User: The target is the RNA-binding S4 domain-containing protein from a Gemmatimonadaceae bacterium.

Target sequence: MRKTESLTGGGQPGGRVRLDKWLWVARFYKTRGLSAEAIDSGKIEVDGERAKRSRLVQAGDRLRIRSGPYEHVIEVQGVSDRRGSAAIASALYQETVDSRKAREAMAAHVRAMSASTGYESGRPTKKDRRDIERVRRRST

Starting nanobody, numbered sequentially along the chain: EVQLVESGGGLVQAGGSLRLFCAASGFTVSDYLMAWLRQAPGKRREWVALIEPDGSTHYADSVKDRFTISRDNAKNTVSLQMNSLKPEDTAIYFCARNDESGYWLWGQGTQVTVSS

Co-folded model of the target and the binder:
Amino acid sequence: MRKTESLTGGGQPGGRVRLDKWLWVARFYKTRGLSAEAIDSGKIEVDGERAKRSRLVQAGDRLRIRSGPYEHVIEVQGVSDRRGSAAIASALYQETVDSRKAREAMAAHVRAMSASTGYESGRPTKKDRRDIERVRRRST
Amino acid sequence: EVQLVESGGGLVQAGGSLRLFCAASGFTVSDYLMAWLRQAPGKRREWVALIEPDGSTHYADSVKDRFTISRDNAKNTVSLQMNSLKPEDTAIYFCARNDESGYWLWGQGTQVTVSS
């Protein structure tokens, strides 16, 4: 008799996957190594607590994921062993309403800061592209 | 303005079939990842079927080969054909839209009850 659930195509609500793998599969980070690095540096909390990269994640777990100036608070909807399309990855979690609102507010604040800084330091405004690339790299 | 309205739920005997419908307004269903999720008593909401904008479909193992998600772009609807129903399929079923950043919007849900 089978004792562990098999994961096939898309998410499996009843399964468990390591936190570092889940973050990569859900496309929060571009590589599993980057996921592990984020966990080790305290950017990830599971149910309000720091976690090891080997923590098993399952549907219903709440994760707080910090990436650059942004924070995602999500509830896990499913797990998968395979990194699928972006659409499938987005199906593995549900972001809270408060988290979405806070991210939008932070984005507006960052834009206001960039506009203010760009006006006074007009010459370095082109550097904003590099900063956006850095944030994107840490987020994906 | 954006609405998802589910219908077609009800009571059905084990082994039976049921078809759920989702009428969408305020957006075009083919532009989003559309899904059916379910929440059984005392359990968490879980997705059971997904359809991507390109028409690709995905199913949870527990419903694979028994459930079929489909989309009617002309009517702007999504449906779920459920065959060979089991008591463990008893749940509130939600039609949902995902904006591909992990934010789900779902309707009020429709109850499906499968009696043994």

Advisor: All structures and binding effects discussed here are computed, not measured.

User: The first trial is N98D/D99E/S101P, in the binder's CDR3. Does it bind more poorly than the starting design, as my colleague thinks?

Advisor: Yes, it is predicted to bind far more poorly. At the start, binder N98 hydrogen-bonds to the side chain and backbone of target S90, while target R100 forms a salt bridge with binder D99 and a hydrogen bond with binder S101. The variant cannot be placed reliably, and no single replacement can be blamed. The starting design remains the parent, meaning the best design so far.

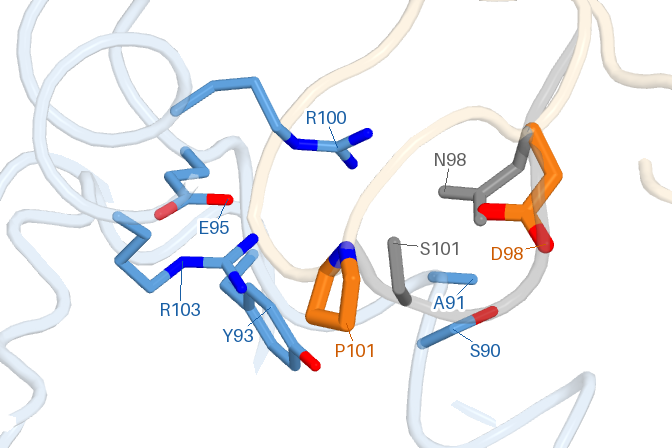
S101P and N98D are laid onto the parent's pose near target S90 and R100, with old side chains gray, new ones orange and target residues blue. In every panel, a dashed line is a polar contact in that particular model; the description keeps to bonds found in a majority of the models.

User: How does S101M compare with the parent in affinity?

Advisor: It falls short in the predictions and is dropped. Methionine lacks the hydroxyl of binder S101, which hydrogen-bonds to target R100. Losing that bond may matter in this parent, but no dependable pose shows what the methionine does instead.

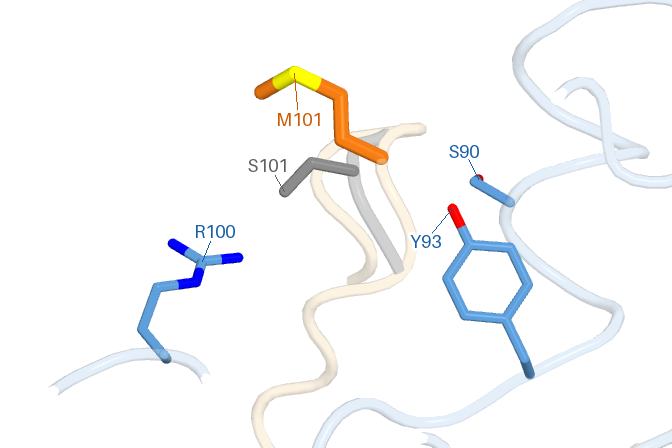
S101M is overlaid on the parent's pose beside target S90, Y93 and R100.

User: Comment on whether N98T favours or disfavours binding.

Advisor: It strongly disfavours predicted binding, so N98 stays. The variant has no trustworthy pose. Threonine is polar too, but it is shorter and branches next to the backbone, so it probably cannot reproduce the asparagine's hydrogen bonds to target S90.

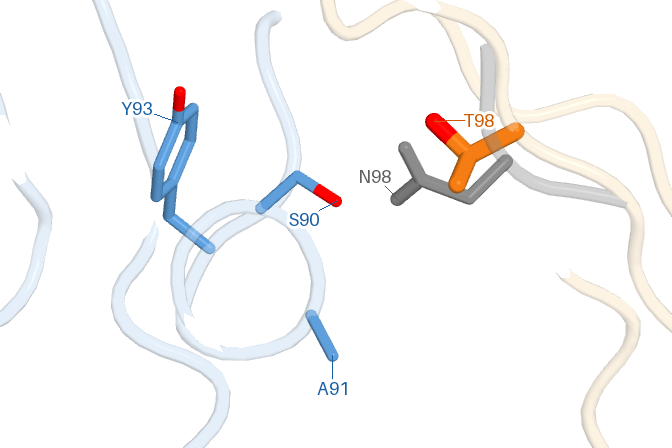
N98T is superimposed on the parent's pose near target S90, A91 and Y93.

User: Should D99E alone be considered a downgrade?

Advisor: No, it is a predicted upgrade and becomes the parent. Binder D99 forms a salt bridge with target R100, whereas the longer glutamate holds no lasting contact. The pose shifts: binder L50 meets target A87, and binder E100 moves from target A87 to target R100, also nearing the like-charged target E95. Binder N98 and W104 lose their hydrogen bonds to the target backbone at S90 and Y93, respectively. These mixed changes do not clearly explain the gain.

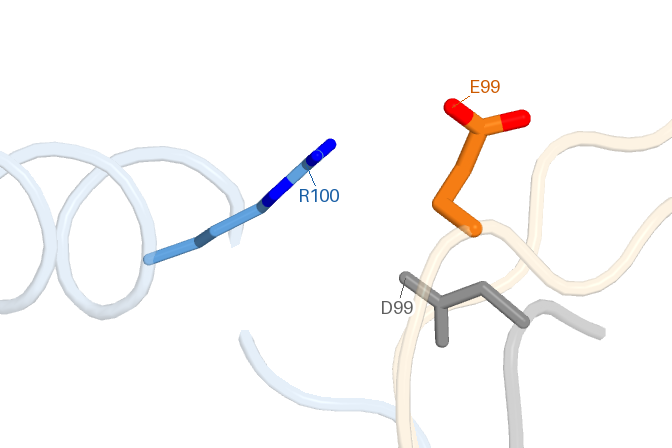
D99E is shown with target R100.

User: Does L33A/N98R/Y103L weaken or strengthen binding?

Advisor: It greatly weakens modelled binding, and the parent stands. In the parent, L33 in CDR1 rests against target A87, binder N98 hydrogen-bonds to target S90, and binder Y103 lies against target E95, V97 and R100. The replacements shrink both packing side chains and put a long, charged one in place of the asparagine. No reliable pose emerges, and their effects cannot be separated.

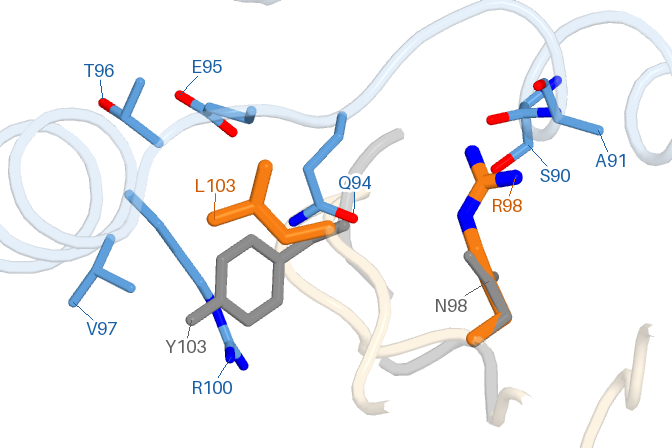
Y103L and N98R are laid onto the parent's pose near target S90, E95, V97 and R100.

User: After S101M on the D99E parent, how well does the nanobody bind?

Advisor: Better than before, by prediction, so the parent becomes D99E/S101M. Here binder S101 hydrogen-bonds to target Y93, and the methionine trades that for packing against target R27, A89 and S90. A long, flexible, nonpolar side chain can cover surface that serine cannot reach. Since the same replacement hurts the starting design, the shift that accompanies D99E plausibly gives it somewhere to fit.

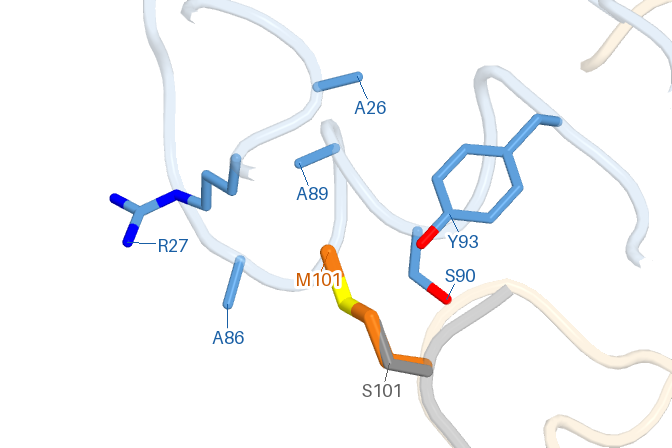
S101M is shown among target R27, A89, S90 and Y93.

User: My colleague expects E100K, in CDR3, to bind more poorly than the parent. Is that so?

Advisor: Yes, the computed loss is large, and the parent is kept. Binder E100 forms salt bridges with target R100 and R103, although it also lies near the acidic target E104. Lysine finds no steady partner. Binder N98 also loses its bond to target S90, and binder M101 leaves target R27 and A89. Reversing the charge probably costs so much because this pose places it beside the arginines.

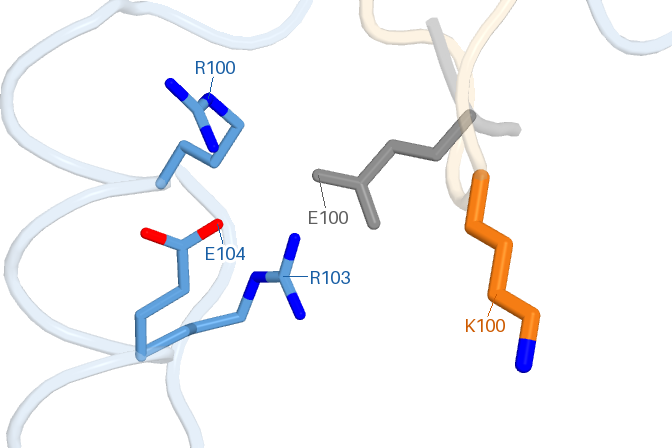
E100K is shown with target R100, R103 and E104.

User: How does W104S, at the end of CDR3, compare with the parent?

Advisor: It matches the parent closely in predicted affinity and is not adopted. Binder W104 lies against target S90, A91 and Q94, with hydrogen bonds to S90 and Q94, while serine keeps no stable contact. The nanobody shifts, so that its L33 meets target I88, its W47 meets target G78 and its E52 hydrogen-bonds to target S85. Contacts with target A59, A87 and A91 are lost elsewhere. The gains may roughly offset the losses.

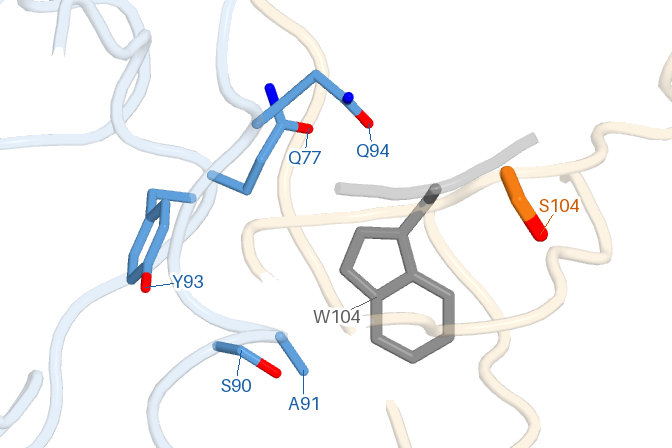
W104S is shown near target S90, A91 and Q94.

User: Does N98T favour or disfavour binding in the current parent?

Advisor: It heavily disfavours binding in the predictions and is discarded. Binder N98 still hydrogen-bonds to target S90, and the threonine variant again has no credible placement. The same result in two backgrounds suggests that the asparagine's reach and shape matter.

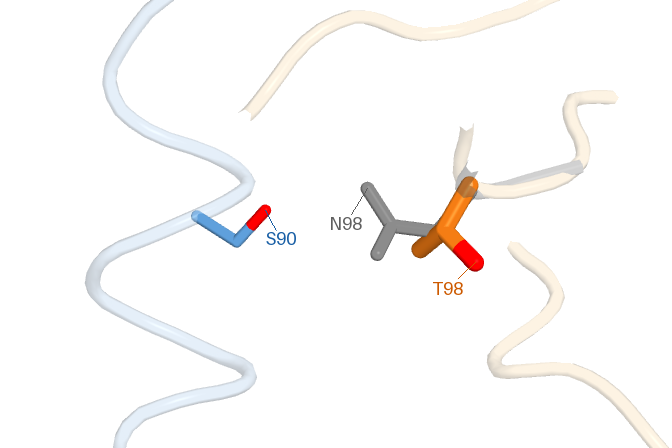
N98T is overlaid on the parent's pose beside target S90.

User: Is G102Y, in CDR3, a downgrade from the parent?

Advisor: Yes, a severe predicted downgrade, so glycine stays. The backbone of binder G102 hydrogen-bonds to target S90 and to the backbone of target E95. Such a close approach probably leaves little room for an aromatic ring, though the variant's pose is too uncertain to confirm a clash.

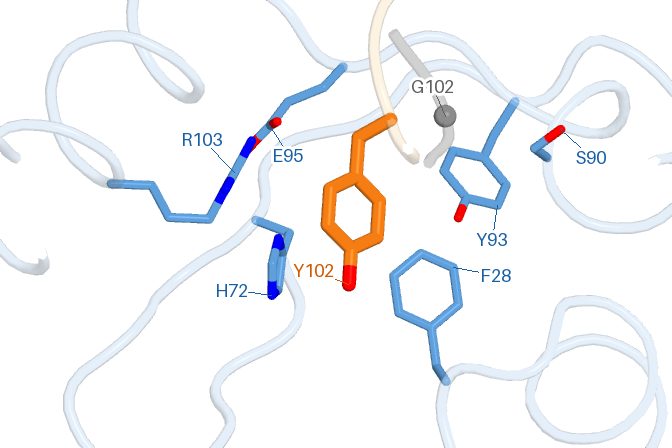
G102Y is shown among target F28, H72, S90, Y93 and E95.

User: Does L33S/E100K/W104S weaken or strengthen binding?

Advisor: It strengthens predicted binding, and all three replacements join the parent. The new side chains do little directly. Binder S33 only grazes target A87, where leucine packs. Binder K100 gives up the salt bridges to target R100 and R103 and just brushes target S90. Binder S104 keeps none of the tryptophan's contacts.

The pose changes, however. Binder W47 moves from target A91 to I88, binder E52 hydrogen-bonds to target S85, binder N98 settles against target A91, and binder M101 leaves target R27 and A89. Since E100K alone is harmful and W104S alone is neutral, the benefit may come from the way the combination reseats the nanobody. L33S has no trial of its own, so its share is unknown.

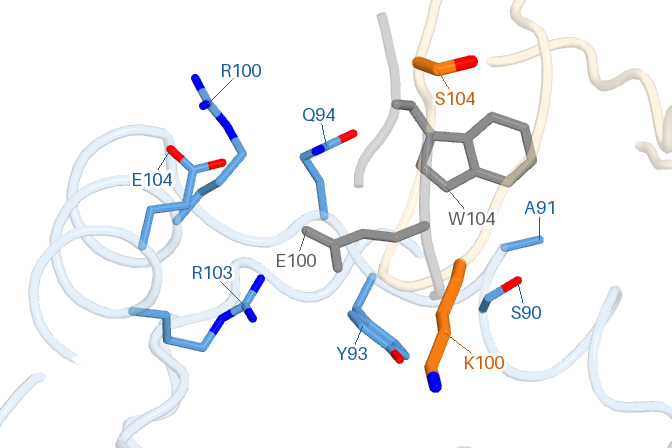
W104S and E100K are shown with target S90, Q94, R100 and R103.

User: After N98F/M101S/G102P, how well does it bind?

Advisor: Much less well, according to the predictions, so the parent is unchanged. Binder N98 engages target S90 and A91, binder M101 now nestles among target F28, H72, Y93 and E95, and binder G102 pairs backbone to backbone with target S90. Phenylalanine cannot make the side-chain hydrogen bond, serine fills less space, and proline restricts the backbone and removes its amide hydrogen. Any of these could contribute, and there is no reliable pose to inspect.

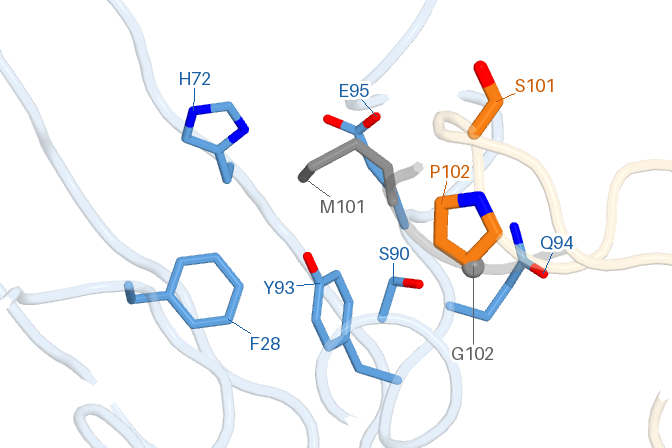
M101S and G102P are laid onto the parent's pose near target F28, H72, S90, Y93 and E95.

User: My colleague suspects that Y103W binds more poorly than the parent. Do you agree?

Advisor: Yes, it is expected to bind far more poorly and is set aside. Binder Y103 rests on target A91 and hydrogen-bonds to that residue's backbone, while its own backbone bonds to target Q94. Tryptophan is bulkier and lacks the hydroxyl, which may spoil this fit, although its placement is uncertain.

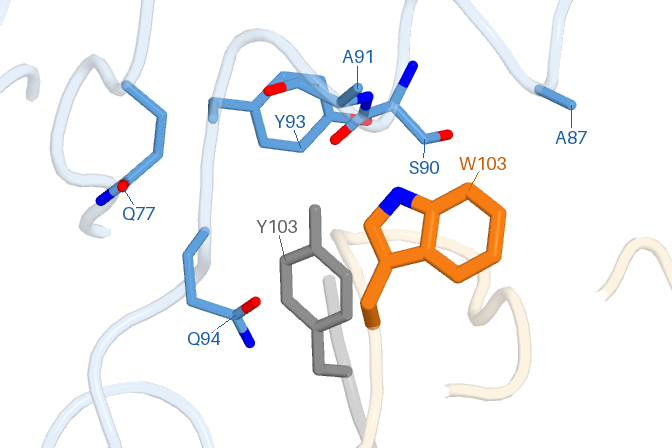
Y103W is shown near target Q77, A91 and Q94.

User: How does G102S compare with the parent in affinity?

Advisor: Its computed affinity falls far short, and it is not kept. Serine hydrogen-bonds to target Q94, but the glycine's backbone bond to target S90 is gone. Binder N98 and M101 rearrange around target S90, losing their packing against target A91 and E95, respectively. Even a small side chain seems to disturb this loop.

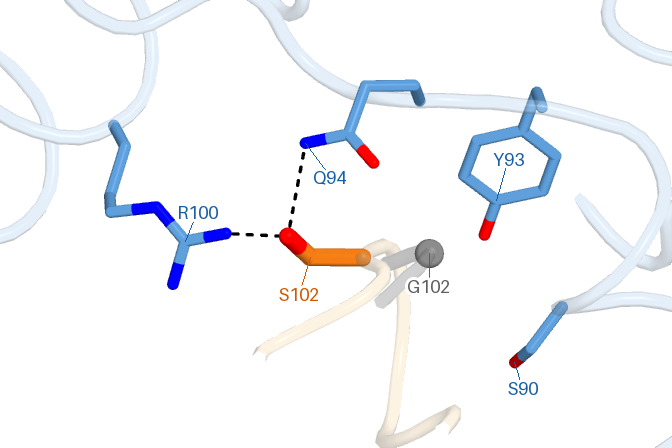
G102S is shown with target S90, Y93, Q94 and R100.

User: Comment on whether G102L favours or disfavours binding.

Advisor: It sharply disfavours modelled binding, so the parent stays. Leucine reaches target R100 but also gives up the backbone bond to target S90. Despite some new contacts elsewhere, binder R44 loses its salt bridge to target E75, binder W47 leaves target I88, and binder N98 leaves target A91. Every replacement at this position is consistent with a need for glycine's small size or backbone freedom.

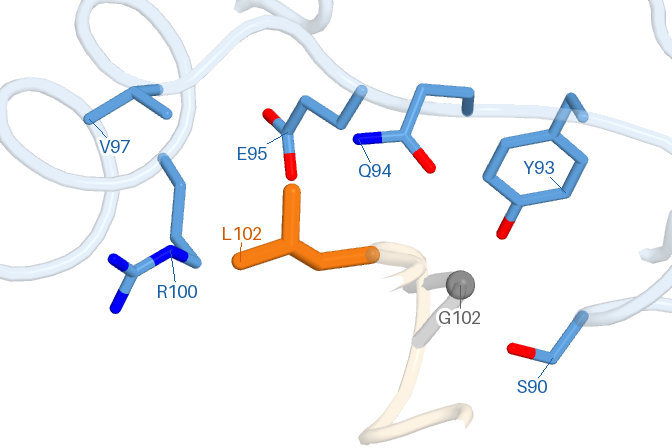
G102L is shown near target S90, Q94, E95 and R100.

User: Which design is best overall, and what does this target want from a binder?

Advisor: The best is L33S/D99E/E100K/S101M/W104S, which has a confidently modelled interface and is predicted to bind far better than the start.

Its sequence: EVQLVESGGGLVQAGGSLRLFCAASGFTVSDYSMAWLRQAPGKRREWVALIEPDGSTHYADSVKDRFTISRDNAKNTVSLQMNSLKPEDTAIYFCARNEKMGYSLWGQGTQVTVSS

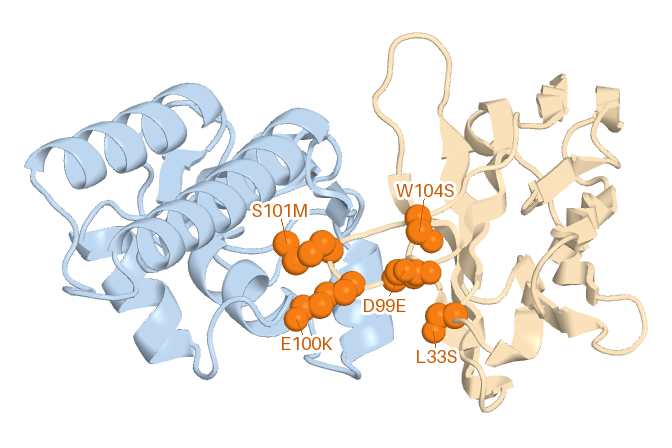
The whole final complex is shown with the target pale blue, the binder pale orange and the side chains that differ from the start as orange spheres.

The predictions favour a CDR3 that lies closely along target S90 to E95. They prefer asparagine at binder position 98 to bond with target S90, and glycine at 102 to let the backbones meet. Tyrosine suits binder position 103, against target A91. Once D99E is present, they favour methionine at binder position 101, which ends up among target F28, H72 and Y93 with its backbone paired to target E95.

Other contacts complete the modelled interface, though no trial tests them directly. The binder's W47, L50 and H58 cover the nonpolar target patch of A87, I88, A91 and L92, and binder E52 bonds to target S85. In the binder's framework, R44 pairs with target E75, while L37, R45 and W47 engage target Q77.

The predictions argue against threonine at binder position 98, any of the tested side chains at 102, and tryptophan at 103. They also disfavour lysine at binder position 100 while it faces the target's arginines, yet accept it alongside L33S and W104S, so a replacement is best judged again whenever the pose changes.